Interviewer: The target is ICEBs1 excisionase from Bacillota: MHEEFKEGYQEIKDQYFIFVDEVMSMLKVSKGKAYELMRSMNGELKKKGYYTVAGRVPRKYFMERCGVMR

The starting nanobody, numbered sequentially along its chain, is: EVQLVESGGGLVQPGRSLTLSCAASGFHVIISIMGWYRQAPGKQRELVAAIGVRGTKYADSVKGRFTISRDNAKNSIYLQMNSLRPEDTALYYCALINPDYGSPSGGYYIYWGQGTQVTVSS

Backbone model:
Amino acid sequence: MHEEFKEGYQEIKDQYFIFVDEVMSMLKVSKGKAYELMRSMNGELKKKGYYTVAGRVPRKYFMERCGVMR
Amino acid sequence: EVQLVESGGGLVQPGRSLTLSCAASGFHVIISIMGWYRQAPGKQRELVAAIGVRGTKYADSVKGRFTISRDNAKNSIYLQMNSLRPEDTALYYCALINPDYGSPSGGYYIYWGQGTQVTVSS
């Protein structure tokens, strides 16, 4: 129960957020550079009035920001 | 504050090459969709090329002749224009293609540079 709840909670977090390891992989940058870029994106969101959390970026924002032109 | 500064335009003869540069500030190019647009007199502004993390896109009229590229360390994008034709004559704009995150209607908006003139003429 406790371990299954933690796994389900983590899957929900991964659905809505992107974390440093995936950012490093997608942008092919070091861990330090990935955190720098994540802070930059969260700074943009904070200026738009959104709450942000250090160490994560909303997945939708990241994918839209870094994709290819639609 | 987003700033885009284009350079490298000029007057050249048909068949020659030019490289356009765009220096960006106020954001990180590596996490951005950026592009080049052009506007010839009497015509609508049209996309020439775009670059994002996952790939590039080109207008059909420039495929095989133009190449968009990115230098993340210099926070810049470039447009290599080879085999220039008189029809490529236009004002070329660097652009940041930014999503409008959280908008109920969705979409995105474009930040424009001031433009750099390319004239291809005998």
């Amino acid at each position: 129960m406790h371990e299954e709840f933690k796994e389900g909670y983590q899957e929900i977090k991964d659905q809505y957020f992107i974390f440093v390891d995936e950012v490093m992989s997608m942008l092919k940058v070091s861990k330090g550079k990935a955190y720098e870029l994540m802070r930059s994106m969260n700074g943009e969101l904070k200026k738009k009035g959104y709450y942000t959390v250090a160490g994560r970026v909303p997945r939708k924002y990241f994918m839209e920001r870094c994709g290819v032109m639609r | 504050e987003v700033q885009l500064v284009e350079s490298g335009g000029g007057l050249v003869q048909p068949g020659r090459s030019l490289t356009l540069s765009c220096a960006a500030s106020g954001f990180h190019v590596i996490i951005s969709i950026m592009g080049w647009y052009r506007q010839a007199p009497g015509k609508q502004r049209e996309l020439v090329a775009a670059i994002g993390v996952r790939g590039t896109k080109y207008a059909d009229s420039v495929k095989g002749r133009f190449t968009i590229s990115r230098d993340n360390a210099k926070n810049s994008i470039y447009l290599q224009m080879n085999s220039l034709r008189p029809e490529d004559t236009a004002l070329y704009y660097c652009a940041l293609i930014n999503p409008d995150y959280g908008s109920p209607s969705g979409g995105y908006y474009i930040y424009w540079g001031q433009g750099t003139q390319v004239t291809v003429s005998s």

Designer: Every structure and effect here is computed rather than measured, with outcomes resting on how a prediction model rates the interface.

Interviewer: The first step puts leucine in place of Pro99, in the binder's CDR3. What happens?

Designer: The proline rests against target Glu64 and Arg65. Leucine is predicted to destabilize the complex greatly, and no reliable binding geometry emerges. Proline's ring may hold the loop in shape against that helix.

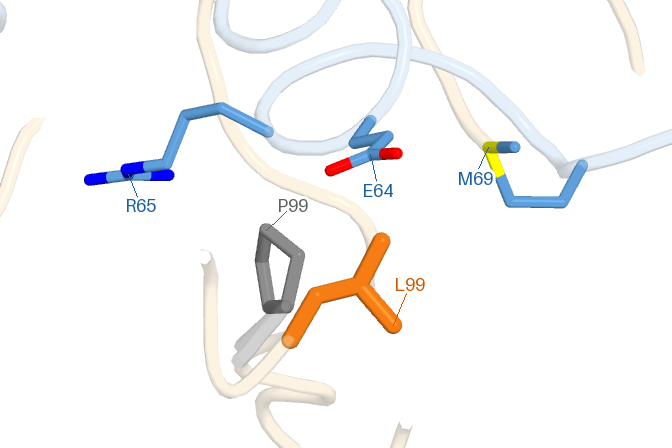
Leucine in place of binder Pro99, with the old side chain gray, the new one orange, and target Glu64, Arg65 and Met69 blue. Each close-up shows one of several predicted models, with close polar atoms joined by dashes; the description keeps to bonds found in a majority of the models.

Interviewer: What about arginine in place of Tyr101, in the same loop?

Designer: The tyrosine lies against target Leu45, Tyr50, Lys60 and Tyr61. Arginine scores far below the parent sequence, and its placement is uncertain. A positive charge probably suits this largely hydrophobic, lysine-bordered patch poorly.

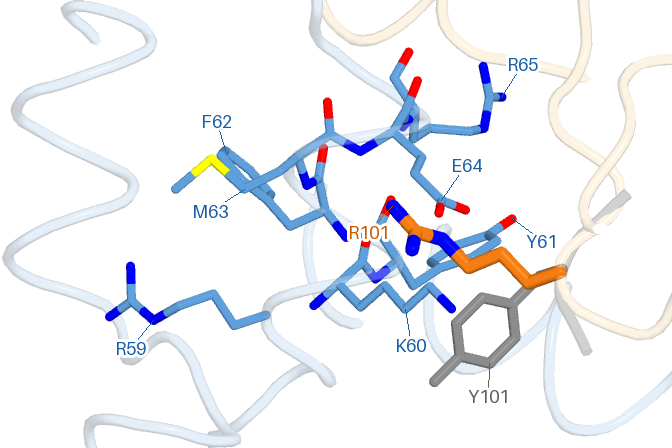
Arginine in place of Tyr101, overlaid on the parent pose near target Lys60 and Tyr61.

Interviewer: And tryptophan in place of Tyr108, also in CDR3?

Designer: This tyrosine contacts target Met69. The replacement is computed to be unfavorable. Without a dependable pose, I can only suggest that the larger ring fits less well.

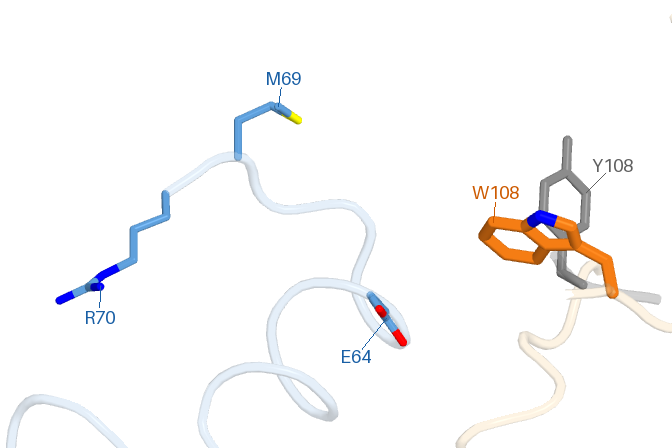
Tryptophan in place of Tyr108, with target Glu64, Met69 and Arg70.

Interviewer: In CDR1, how does phenylalanine in place of Ile31 fare?

Designer: The isoleucine nestles among target Leu37, Met41, Arg65 and Cys66, and its backbone hydrogen-bonds to Arg65. The variant is predicted to bind far more weakly. Its contacts are unresolved, but a rigid ring may be too bulky for this nook between helices.

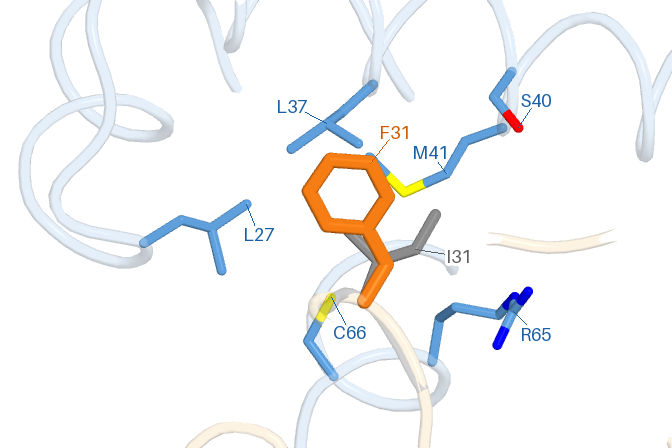
Phenylalanine in place of Ile31, overlaid on the parent pose among target Leu37, Met41, Arg65 and Cys66.

Interviewer: Next door, what does tyrosine in place of Ser32 do?

Designer: The serine makes a hydrogen bond to target Arg65. Tyrosine is predicted to be strongly deleterious, leaving no trustworthy pose. Its hydroxyl probably reaches too far out to make the same bond.

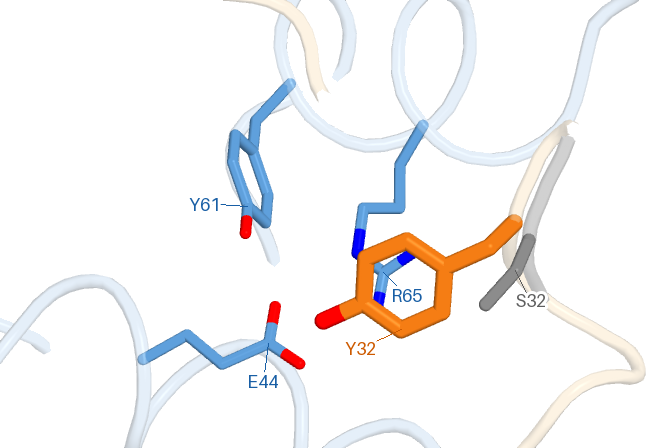
Tyrosine in place of Ser32, superimposed on the parent pose with target Glu44, Tyr61 and Arg65.

Interviewer: Suppose CDR1 has asparagine in place of His28.

Designer: The histidine leans on target Leu37. Asparagine scores far below it, and the binder's position becomes uncertain. A small amide may be a poor substitute for the ring's packing surface.

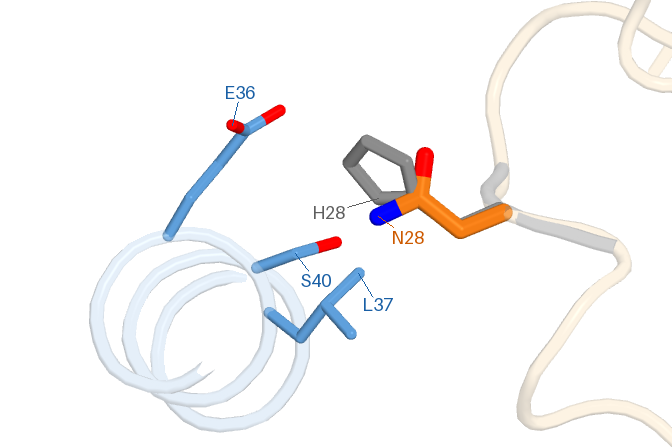
Asparagine in place of His28, overlaid on the parent pose beside target Glu36, Leu37 and Ser40.

Interviewer: Back in CDR3, what about isoleucine in place of Pro99?

Designer: This again removes the proline from target Glu64 and Arg65, and is computed to be highly unfavorable, with no convincing pose. Two hydrophobic replacements now fare alike, suggesting that proline's geometry matters more than its greasiness.

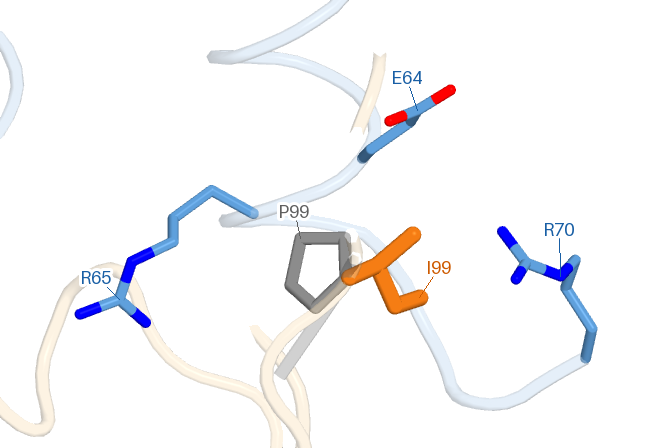
Isoleucine in place of Pro99, superimposed on the parent pose with target Glu64, Arg65 and Arg70.

Interviewer: What comes of proline in place of Ile33, in CDR1?

Designer: The isoleucine contacts target Gly67 and Met69. Proline is predicted to destabilize the complex severely. No clear arrangement emerges, though its ring and missing amide hydrogen could distort the binder's backbone.

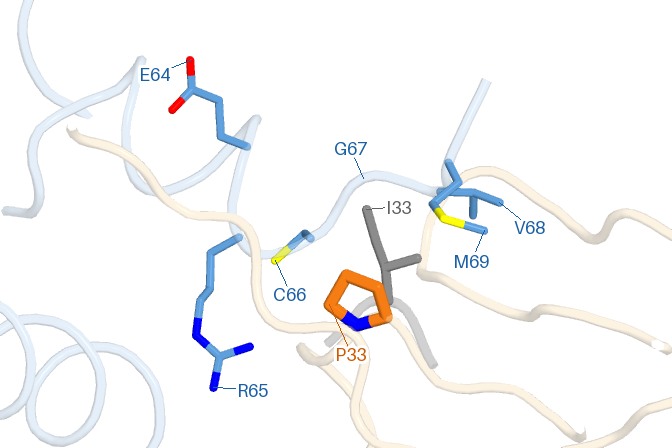
Proline in place of Ile33, with the target stretch from Glu64 to Met69.

Interviewer: And methionine in place of that same Ile33?

Designer: The same contacts with target Gly67 and Met69 are at stake. This variant scores below the parent sequence and cannot be placed reliably. Isoleucine's branched shape may fit better than a flexible chain.

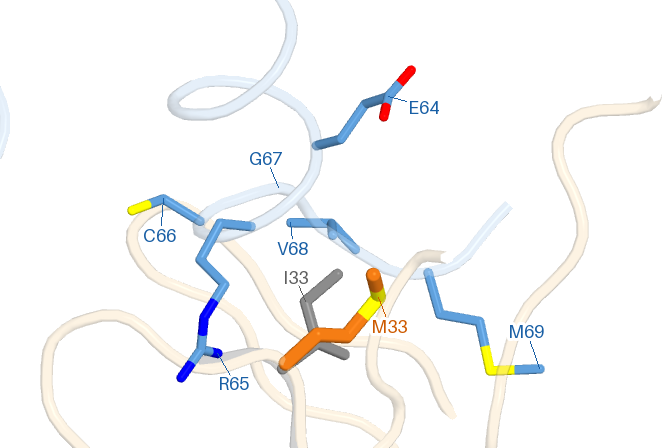
Methionine in place of Ile33, near target Gly67, Val68 and Met69.

Interviewer: In CDR2, how does alanine in place of Gly55 do?

Designer: The glycine only grazes target Val68. Alanine is predicted to be deleterious, with an unsettled pose. So slight a contact explains little; the loop may need glycine's backbone freedom.

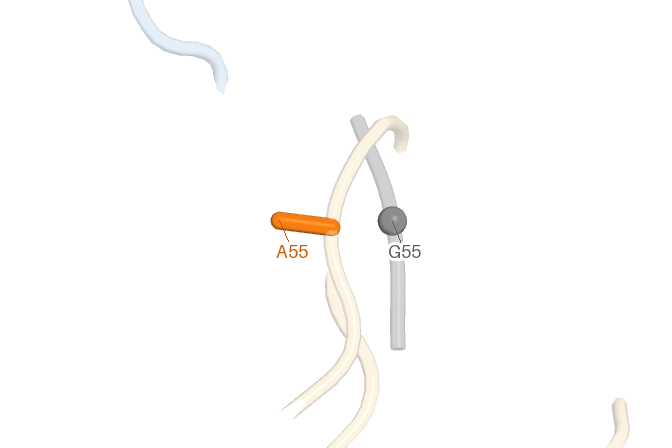
Alanine in place of Gly55, with no target residue near enough to draw.

Interviewer: What about threonine in place of Ile30, in CDR1?

Designer: The isoleucine sits against target Leu37. With threonine, the nanobody is predicted to bind much more weakly, and its orientation is unclear. Both side chains are branched, so lost hydrophobic surface is a plausible cause.

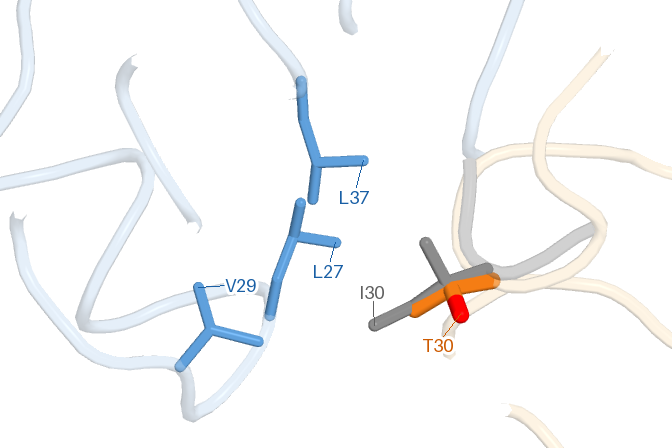
Threonine in place of Ile30, overlaid on the parent pose with target Leu27, Val29 and Leu37.

Interviewer: The next step puts leucine in place of Arg54, in CDR2.

Designer: The arginine just brushes target Cys66. The replacement is predicted to be neutral, so the parent sequence stays. Leucine meets target Met26 and Gly67, but those contacts apparently bring no net gain.

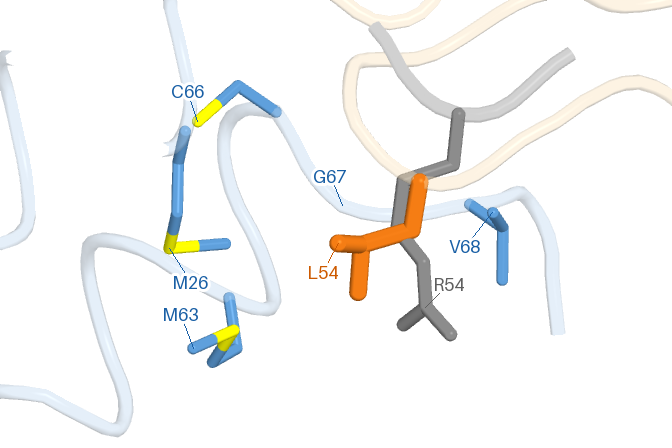
Leucine in place of Arg54, with target Met26, Cys66 and Gly67.

Interviewer: And isoleucine in place of Gly52, in that loop?

Designer: The glycine makes faint contact with target Cys66 and Gly67. Isoleucine is computed to be very unfavorable and yields no credible pose. There is probably too little room for it.

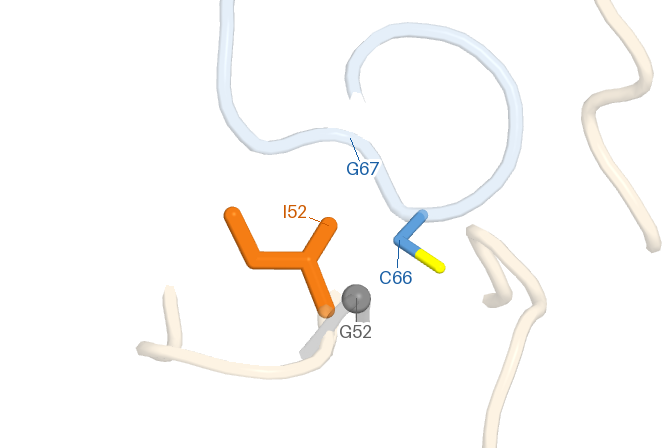
Isoleucine in place of Gly52, beside target Cys66 and Gly67.

Interviewer: What about serine in place of Gly52?

Designer: Starting from the same faint contact with target Cys66 and Gly67, this variant scores far above the parent sequence and takes over that role. Serine itself still only skims those residues. Elsewhere, binder Tyr108 gains a hydrogen bond to target Arg70, binder Ile33 and Ala50 leave target Met69, and binder Val53 loses its backbone hydrogen bond with target Cys66. These shifts don't readily explain the gain; a small side chain may steady the loop without crowding it.

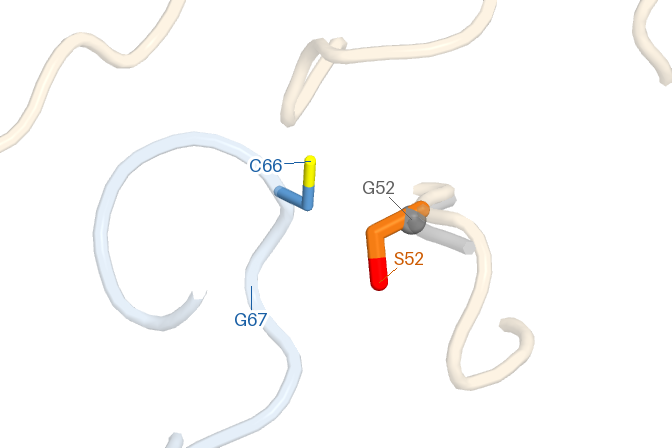
Serine in place of Gly52, beside target Cys66 and Gly67.

Interviewer: From there, how does tyrosine in place of Ser52 fare?

Designer: The serine lightly touches target Cys66 and Gly67. Tyrosine is predicted to destabilize the complex greatly. Its contacts cannot be assigned, but excess bulk again seems likely.

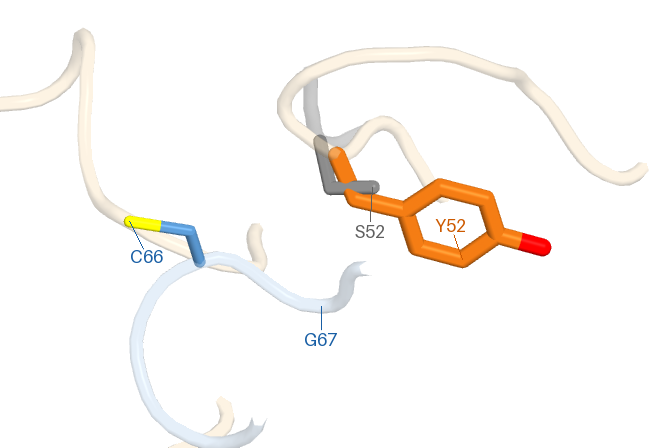
Tyrosine in place of Ser52, with target Cys66 and Gly67.

Interviewer: What does alanine in place of the binder's Arg54 do?

Designer: In the current parent sequence, the arginine lies against target Val68 and hydrogen-bonds to the backbone of target Arg70. Alanine is predicted to be beneficial and is carried forward. It merely grazes target Gly67, so contacts don't account for the gain. Perhaps a long side chain costs more to hold in place than it returns, though the neutral leucine result comes from a different background.

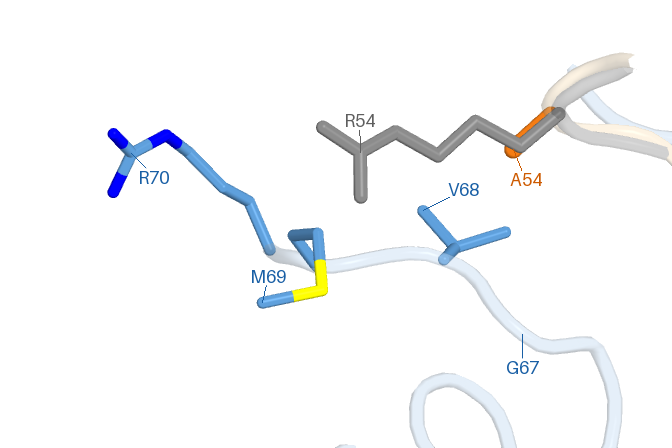
Alanine in place of Arg54, with target Gly67, Val68, Met69 and Arg70.

Interviewer: And phenylalanine in place of the binder's Ser52?

Designer: The serine still only skims target Cys66 and Gly67. Phenylalanine scores far below it. The ring settles against target Gly67, binder Ile33 reaches target Cys66, and binder Val53 gains contact with target Val68 and a backbone hydrogen bond with Cys66. The added contacts don't explain the drop, which may reflect the strain of accommodating a large ring.

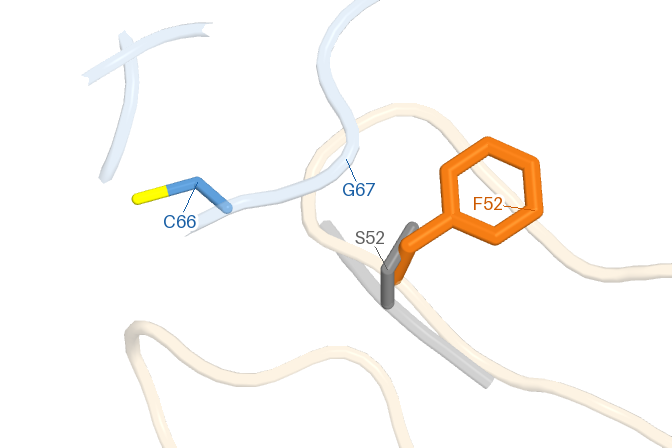
Phenylalanine in place of Ser52, near target Cys66 and Gly67.

Interviewer: In CDR1, what about aspartate in place of Ser32?

Designer: The serine hydrogen-bonds to target Arg65. Aspartate is predicted to be strongly deleterious. One might expect a salt bridge, but no reliable pose supports one. Together with the tyrosine result, this suggests a need for a small, uncharged partner.

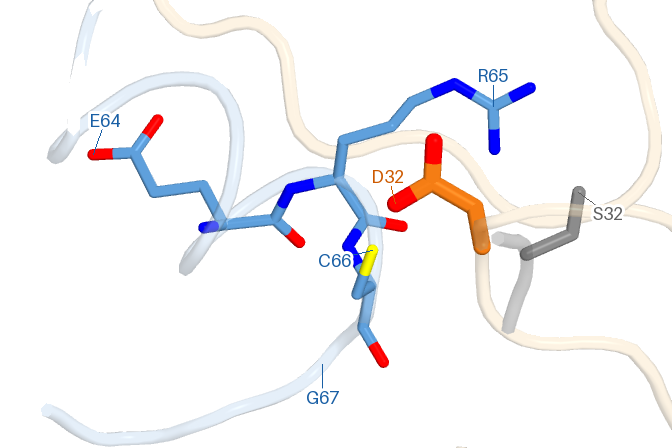
Aspartate in place of Ser32, overlaid on the parent pose near target Glu64 and Arg65.

Interviewer: How does leucine in place of Val53 do, in CDR2?

Designer: The valine contacts target Leu27. This variant is predicted to bind more tightly and becomes the parent sequence. Leucine spans target Met26, Leu27, Cys66 and Val68, and its backbone hydrogen-bonds to that of Cys66. Its extra reach probably fills this hydrophobic patch better.

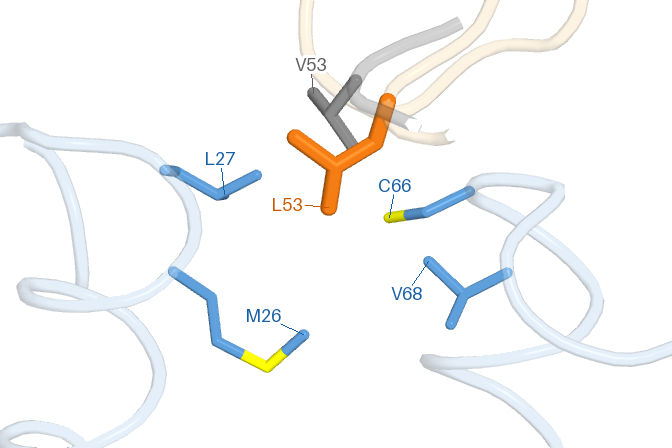
Leucine in place of Val53, among target Met26, Leu27, Cys66 and Val68.

Interviewer: Which design ranks highest overall?

Designer: The one with serine in place of Gly52, leucine in place of Val53 and alanine in place of Arg54. It scores far above the start, with a confidently predicted interface: EVQLVESGGGLVQPGRSLTLSCAASGFHVIISIMGWYRQAPGKQRELVAAISLAGTKYADSVKGRFTISRDNAKNSIYLQMNSLRPEDTALYYCALINPDYGSPSGGYYIYWGQGTQVTVSS

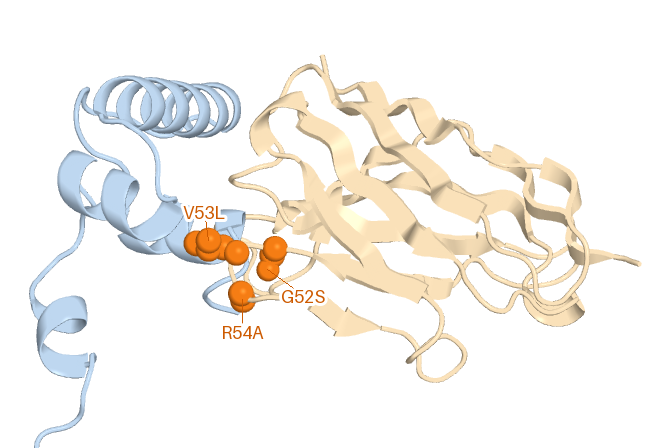
The final complex, with the target pale blue, the binder pale orange and the side chains that differ from the start as orange spheres.

Interviewer: So what does this target want from a binder?

Designer: The predictions favor closely fitted, mostly hydrophobic packing on its helices. In CDR1, that means His28, Ile30 and Ile31 around target Leu37, a small Ser32 hydrogen-bonding to target Arg65, and Ile33 against target Gly67. In CDR3, they favor Pro99 against target Glu64 and Arg65, aromatic Tyr101 on the patch around target Tyr50 and Tyr61, and tyrosine over tryptophan at position 108.

In CDR2, they prefer serine at 52, leucine at 53 reaching target Met26 and Leu27, a short alanine at 54 and glycine at 55. They disfavor bulky residues at binder positions 32 and 52, phenylalanine at 31, the charges tried at 32 and 101, smaller polar residues at 28 and 30, proline or methionine at 33, and the loss of proline at 99.